A nanobody against a DNA polymerase III delta N-terminal domain-containing protein

The surface this nanobody covers is made of a helix bearing both hydrophobic and charged side chains, the strand that follows it, and nearby loops. It belongs to a DNA polymerase III delta N-terminal domain-containing protein from an unclassified member of the Microgenomates group, and the sequence shown may be a single domain. All structures and binding effects described here come from computer prediction, not from experiment.

Target sequence: MTNFLFHGEDQVGSRQFLIEQLDLARKSSQEIRSLDGSKLTARDLESTLATTNLFASETIVIENLFSRLKSKDKESCLKLIYAYSGPKQLCLWEPKEIAKTPLAKLNSSWKITLAKLPTQLFTFLDSLYPGNLSRALTLFHQLLSSFLCSRAS

Starting nanobody: QVQLQESGGGSVQAGGSLRLSCVASGSISSFISMDWYRQAPGKQRELVAGILSNGGTSYGDFVKGRFTISRDNAKNTVYLQMDSLKPEDTAVYYCAALRDDGESGFEQYWGHGTQVTVSS

Computed backbone of the complex, before any changes:
């Protein structure tokens, strides 16, 4: 069973990677459950990971866990994530690039994907939509996806 | 809160057709996907068909070209056209939607289900 972490400064790109993985989970008839990692306690995380759903397999999305402010709750949650070997698929999403040191503690069941654009392209897109970079990134990725799809083998 | 309401279920003889509808209480263009699942007694729930916000579709292997998913954004409705129905298609059919609610994360919404019964 493979667990996933998507991160990087291109939030539209990392979100798209996550959505593609969730599409695969839905095709496998899995239920999707989301947790706000910025407010998550170790007790709630442990309970969520331990609870059995007799009717469906689950994919658990955890957002903002690595990128949250340092705290005892963050450290405790990360210990649970590093030790996790349960049957539920975990998908972590982070709104920024996470340093290699904390990521290196993840075991071999994790696939880590970085979403990053060159700085000059990022600055150019921001200049087209001042104050609305999210929209510019969305349109750019939509255009790129259409172009790559039309070139597909 | 999003509410999904299925309709169009019923009884039909083998070889017949049914058209299921799922009406959403919000704009369906805001959903990442809308899907049809089914669950027969004693079996696990399985994906029948799904449609992405960009129009991409997917189907369970058992469908084999017999069903077609479509949407009408103006009516906030997703349809499942079911042709060449077989007794093994007998199940409760559920509409589901996946939405990225931003700070609230991903939410998966479910309808109450509609019964489809196919008699031989």
């Amino acid at each position: 069973m493979t667990n996933f972490l998507f991160h990087g400064e291109d939030q539209v790109g990392s979100r798209q990677f996550l959505i593609e993985q969730l599409d695969l989970a839905r095709k496998s008839s899995q239920e999707i459950r989301s947790l706000d990692g910025s407010k998550l306690t170790a007790r709630d995380l442990e309970s969520t990971l331990a609870t059995t759903n007799l009717f469906a397999s689950e994919t658990i999305v955890i957002e903002n866990l690595f990128s949250r402010l340092k705290s005892k709750d963050k450290e405790s949650c990360l210990k649970l994530i590093y030790a996790y070997s349960g049957p539920k698929q975990l998908c972590l999403w982070e709104p920024k690039e996470i340093a290699k040191t904390p990521l290196a503690k993840l075991n071999s069941s994790w696939k880590i994907t970085l979403a990053k654009l060159p700085t000059q392209l990022f600055t150019f897109l921001d200049s087209l939509y001042p104050g609305n970079l999210s929209r510019a990134l969305t349109l750019f990725h939509q255009l790129l996806s259409s172009f790559l799809c039309s070139r597909a083998s | 809160q999003v509410q999904l309401q299925e309709s169009g279920g019923g009884s039909v003889q083998a070889g017949g057709s049914l058209r299921l509808s799922c009406v959403a209480s919000g704009s369906i263009s805001s959903f990442i996907s809308m899907d049809w699942y089914r669950q027969a007694p004693g079996k696990q729930r399985e994906l029948v068909a799904g449609i992405l916000s960009n129009g991409g579709t997917s189907y369970g292997d058992f469908v084999k070209g017999r069903f077609t998913i479509s949407r009408d954004n103006a009516k906030n409705t997703v349809y499942l056209q079911m042709d060449s129905l077989k007794p093994e298609d007998t199940a409760v059919y559920y509409c589901a939607a996946l939405r990225d609610d931003g700070e609230s994360g991903f939410e998966q919404y479910w309808g109450h289900g509609t019964q489809v019964t196919v008699s031989s």

Residues are numbered sequentially along each chain, with no antibody numbering scheme. Changes are always in the nanobody, whose binding loops are CDR1, CDR2 and CDR3. Each design is compared with the parent sequence, the best one found up to that point.

Problem: What does Q108L, in CDR3, do to the starting nanobody?

Solution: Predicted binding is greatly reduced. Q108 hydrogen bonds to the backbone of target I32, and with leucine the complex cannot be modelled reliably. Leucine has no polar group to offer a strand backbone, which may explain the loss.

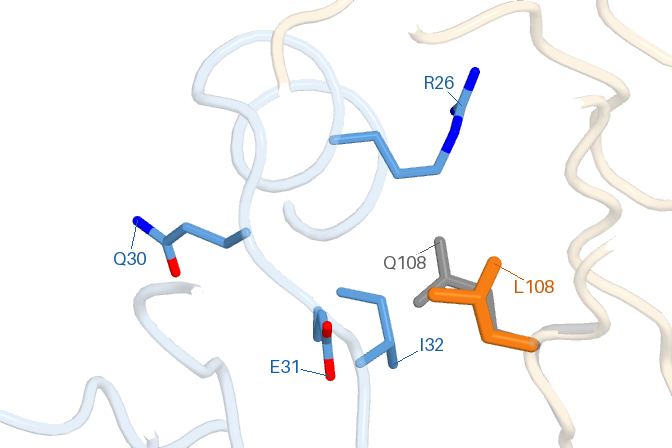
Q108L overlaid on the parent's pose near target R26, Q30, E31 and I32, with the old side chain gray, the new one orange and target residues blue. Each close-up shows one of several predicted models, with close polar atoms joined by dashes; the text follows the consensus of the predictions, so the two can differ.

Problem: How does the neighboring change E107Q fare?

Solution: Predicted affinity rises. E107 has no stable contact with the target, and glutamine only grazes target S34, so contacts explain little. Removing a negative charge near a strand region that includes target E31 and E63 may help. E107Q joins the parent sequence.

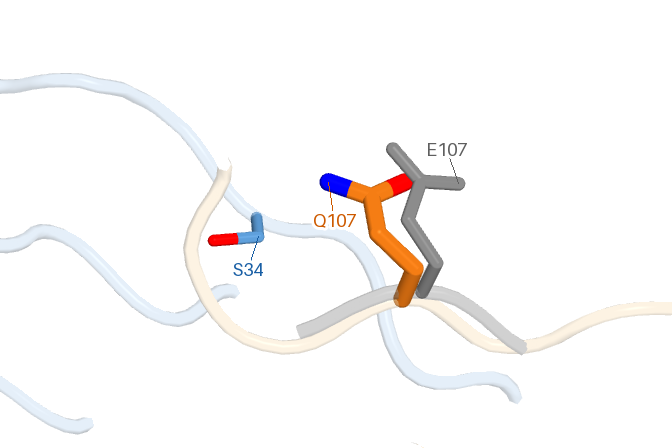
E107Q beside target S34.

Problem: What happens with L52Y in CDR2?

Solution: It is predicted to weaken binding. Leucine lightly brushes target D23 and R26, whereas tyrosine rests against D23. Elsewhere, nanobody R45 loses a backbone hydrogen bond with target F55. The larger ring may shift the nanobody, gaining a local contact at the cost of a distant one.

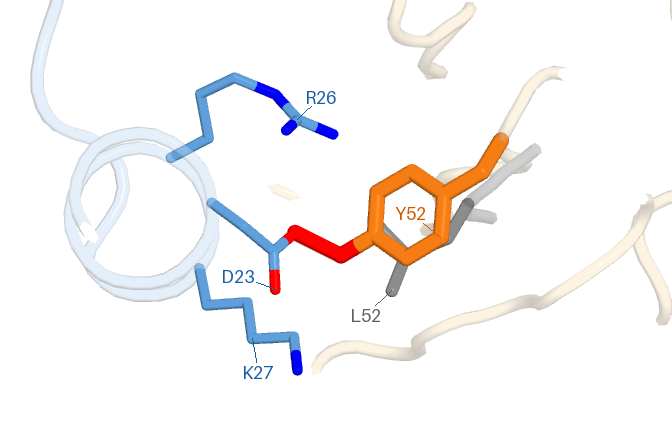
L52Y with target D23, R26 and K27.

Problem: What is the effect of G105T in CDR3?

Solution: The result is a large predicted loss. Glycine lies just within reach of target R15, S34 and E63, and the threonine design has no dependable binding arrangement. A branched side chain may crowd this spot or prevent a backbone shape that glycine allows.

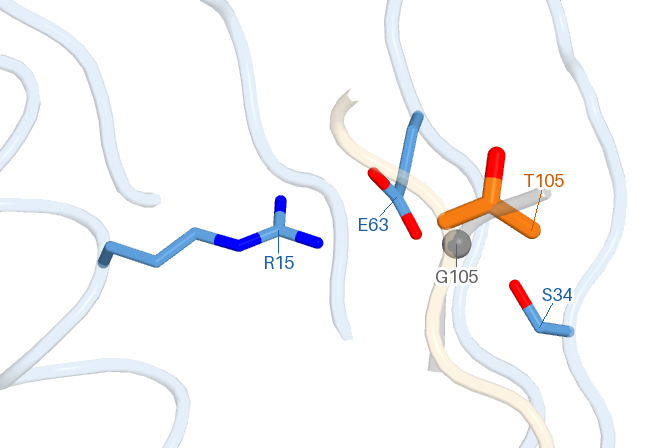
G105T among target R15, S34 and E63.

Problem: How does arginine do at position 108, in Q108R?

Solution: Predicted affinity falls sharply. Q108 both touches target I32 and bonds to its backbone, while arginine leaves the placement of the nanobody uncertain. Arginine can donate hydrogen bonds, so polarity alone seems insufficient. The length and geometry of glutamine's amide probably matter.

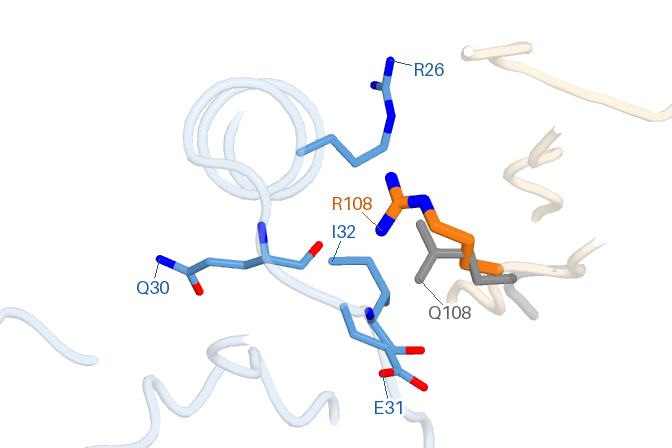
Q108R overlaid on the parent's pose near target R26, Q30, E31 and I32.

Problem: What follows from F106D, also in CDR3?

Solution: It is expected to hurt binding badly. F106 nestles against target R15, L18, I19 and L22, and its backbone bonds to target E63. No reliable complex emerges with aspartate. Burying a short, charged group among mostly hydrophobic residues is costly, because it gives up water and gets little in return.

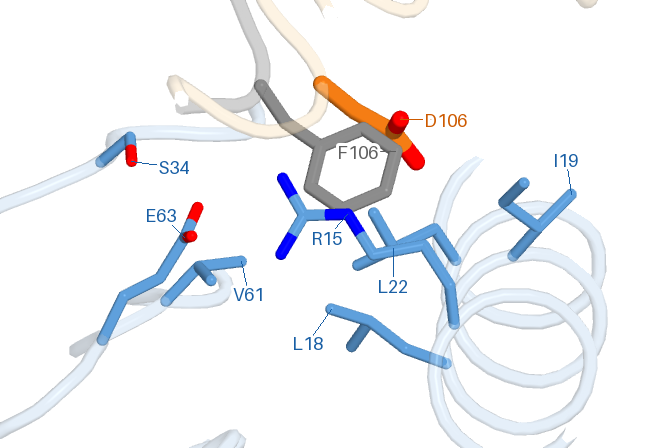
F106D overlaid on the parent's pose among target R15, L18, I19, L22 and E63.

Problem: What does G102R do in the same loop?

Solution: Predicted binding is improved. Glycine has only a marginal contact with target R15, and arginine forms no lasting contact at all, so direct interactions do not account for the gain. Arginine might restrain the loop or offset its acidic residues. G102R is carried forward with E107Q.

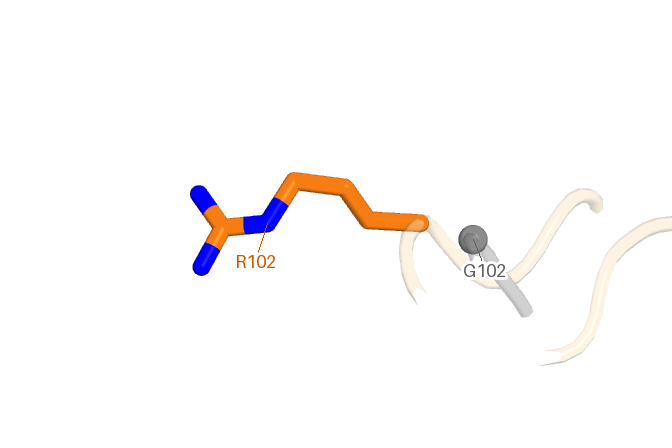
G102R, with no target residue near enough to be drawn.

Problem: What comes of S33A in CDR1?

Solution: Predicted binding is essentially unchanged. Serine hydrogen bonds to target R26, which alanine only skims. The backbone bonds from nanobody R45 to target F55 and from nanobody F106 to target E63 also disappear. The hydroxyl therefore seems dispensable, but with no gain the parent keeps serine.

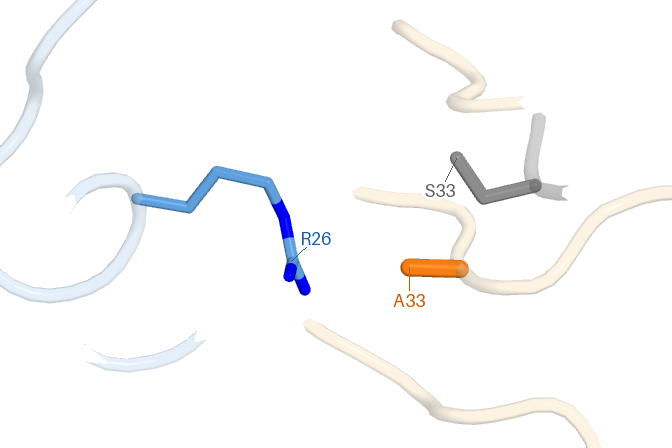
S33A beside target R26.

Problem: And S33K, at the same position?

Solution: This change is predicted to weaken binding severely. In place of serine's bond to target R26, there is no trustworthy model of the complex. Since alanine is tolerated, the likely trouble is what lysine adds: a long side chain and a positive charge beside an arginine.

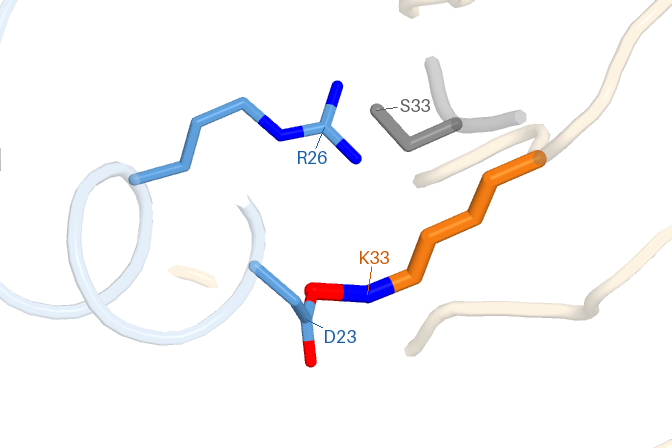
S33K near target D23 and R26.

Problem: How does F106D behave now that the parent sequence includes G102R?

Solution: Again there is a large predicted loss. Here F106 covers the same helix patch and its backbone bonds to target S34 and E63, yet aspartate once more gives no convincing placement. The mismatch appears to hold in either background.

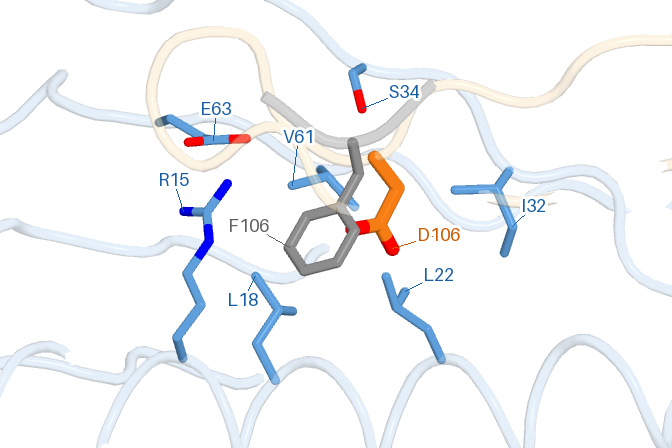
F106D overlaid on the updated parent's pose among target R15, L18, L22, S34 and E63.

Problem: What about methionine at position 108, in Q108M?

Solution: Predicted binding is strongly reduced. Methionine lies against target E31 and I32, but glutamine's bond to the I32 backbone is gone, as is the bond from nanobody F106 to target E63. Together with leucine and arginine, this suggests that filling the space cannot replace a well-placed amide.

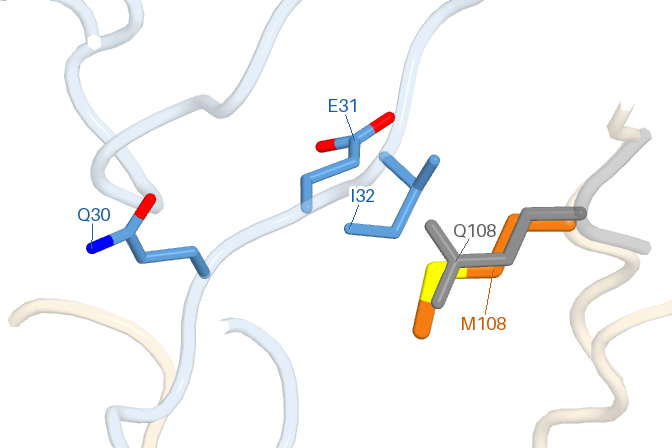
Q108M with target Q30, E31 and I32.

Problem: What does methionine do at position 106, in F106M?

Solution: Predicted affinity rises substantially. Methionine keeps the contacts with target L18 and L22 and the backbone bonds to target S34 and E63. It gives up phenylalanine's contacts with target R15 and I19, and nanobody L98 leaves target I32. A flexible hydrophobic chain may fit the leucines with less strain than a rigid ring, so fit can matter more than breadth of contact. F106M enters the parent sequence.

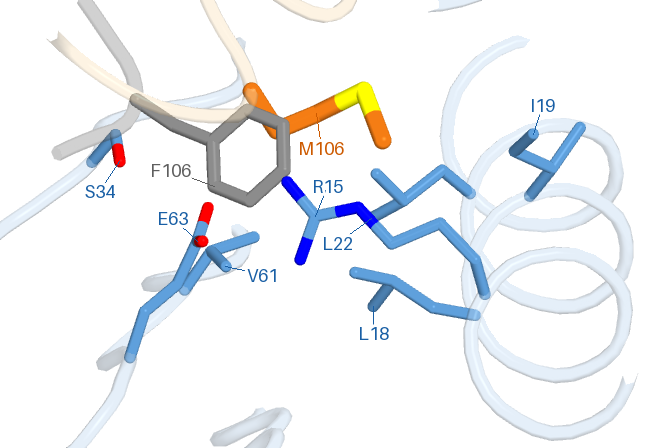
F106M among target R15, L18, I19, L22, S34 and E63.

Problem: How does I32D, in the nanobody's CDR1, compare with this parent?

Solution: It is expected to hurt. Isoleucine sits against target I19, which aspartate hardly reaches. Nanobody L98 regains target I32, but nanobody M106 loses target L18. A charged group is probably a poor partner for the hydrophobic I19.

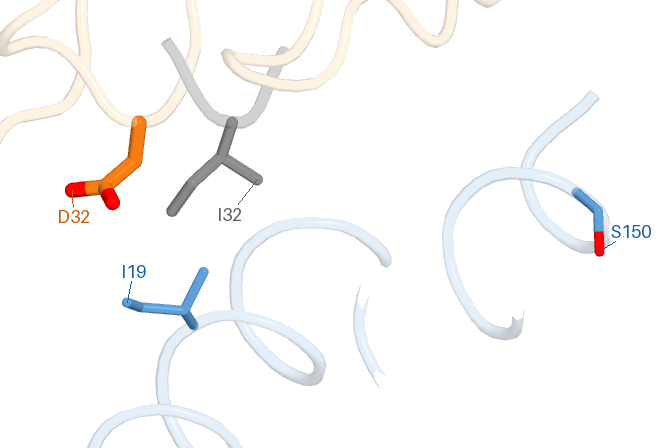
I32D near target I19 and S150.

Problem: What if the change there is I32F?

Solution: Predicted affinity falls. Phenylalanine preserves the contact with target I19 and adds target D23, while nanobody L98 loses its hold on target L22. The ring may be bulky enough to disturb neighboring packing.

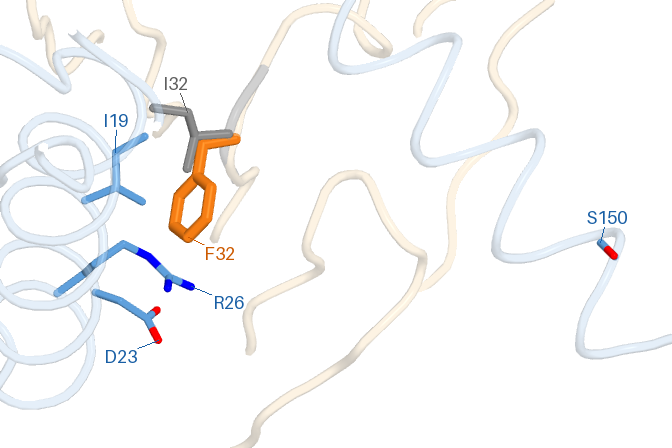
I32F with target I19, D23, R26 and S150.

Problem: What is the result of S58K in CDR2?

Solution: A large loss is predicted. Serine makes only slight contact with target K27, whereas lysine presses against it, and nanobody L98 separates from target L22. Bringing positive charges together is the likely cost, which shows that a closer contact can be unfavorable.

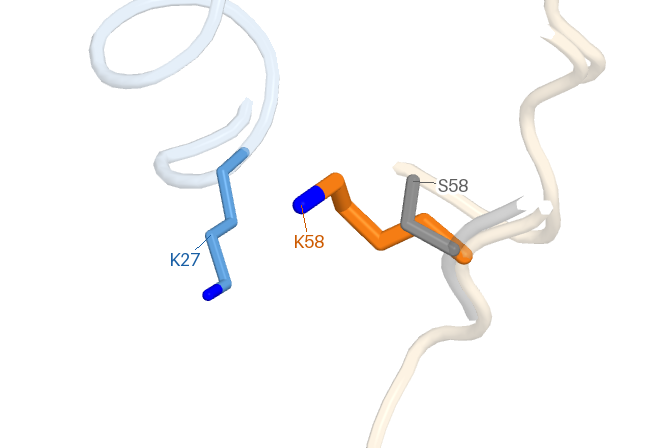
S58K beside target K27.

Problem: How does D101E in CDR3 turn out?

Solution: Predicted binding stays about the same. D101 has a hydrogen bond involving the backbone with target R151, and glutamate has no persistent contact. That bond, near the end of the target chain, seems to contribute little. The parent retains aspartate.

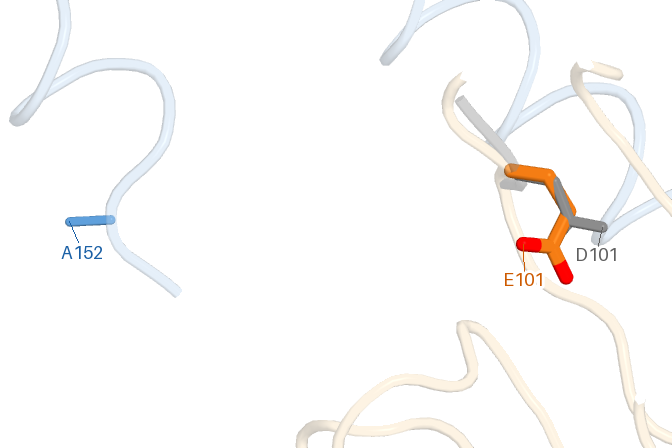
D101E near target A152.

Problem: What does M106H do?

Solution: Predicted binding is heavily reduced. Methionine contacts target L18 and L22, but with histidine the nanobody cannot be placed with confidence. As with aspartate, a polar side chain appears unsuited to a site that accepts phenylalanine and methionine.

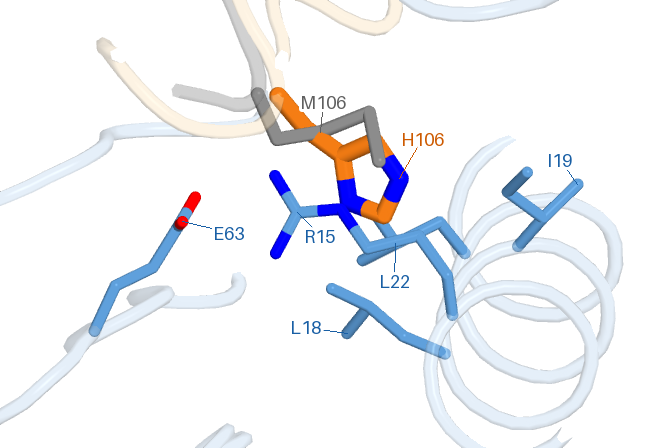
M106H overlaid on the parent's pose among target R15, L18, I19, L22 and E63.

Problem: How does I32W fare in CDR1?

Solution: It is predicted to weaken binding. Tryptophan still meets target I19, and new packing appears between nanobody S33 and target R26 and between nanobody L98 and target I32. These contacts do not explain the loss, though the phenylalanine result also points to a preference for a compact aliphatic side chain.

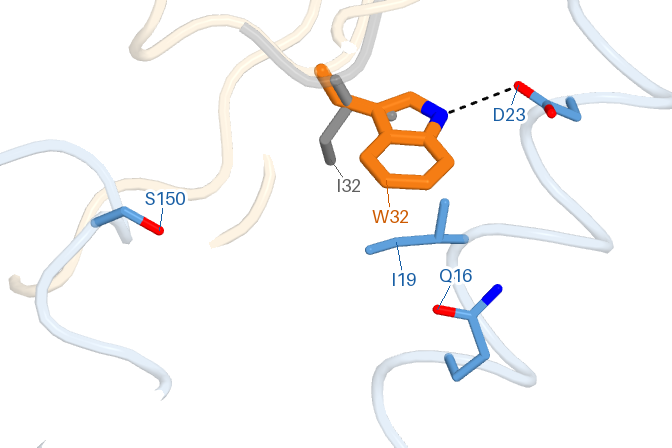
I32W with target Q16, I19, D23 and S150.

The best design overall combines G102R, F106M and E107Q. Its predicted binding is much stronger than that of the starting nanobody, and its interface is modelled with confidence.

Final nanobody: QVQLQESGGGSVQAGGSLRLSCVASGSISSFISMDWYRQAPGKQRELVAGILSNGGTSYGDFVKGRFTISRDNAKNTVYLQMDSLKPEDTAVYYCAALRDDRESGMQQYWGHGTQVTVSS

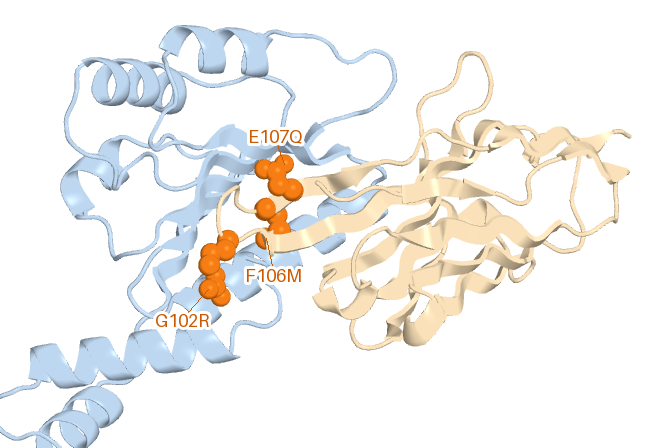
The whole final complex, with the target pale blue, the nanobody pale orange and the side chains that differ from the start shown as orange spheres.

The predictions favor a binder that meets the target's helix with modestly sized hydrophobic side chains and its strand with precise hydrogen bonds. In CDR3, that means methionine at 106 against target L18 and L22, glutamine at 108 for the backbone of target I32, and glycine kept at 105. In CDR1, isoleucine at 32 suits target I19, and a small residue at 33 suits target R26. Leucine is preferred to tyrosine at 52. Glutamine at 107 and arginine at 102 are also favored, for less clear reasons.

The final model also pairs nanobody D35 with target R26 and nanobody D100 with target R15 and R151 through salt bridges. Nanobody R102 now makes a backbone bond with target A152, and the framework meets target K27, S29 and F55. Those aspartates and framework residues are never changed here, so their importance is untested.

The predictions argue against polar or charged side chains at 106, any of the tested replacements for Q108, aspartate or aromatic rings at 32, and lysine at 33 or 58, where it faces the positive charges of target R26 and K27.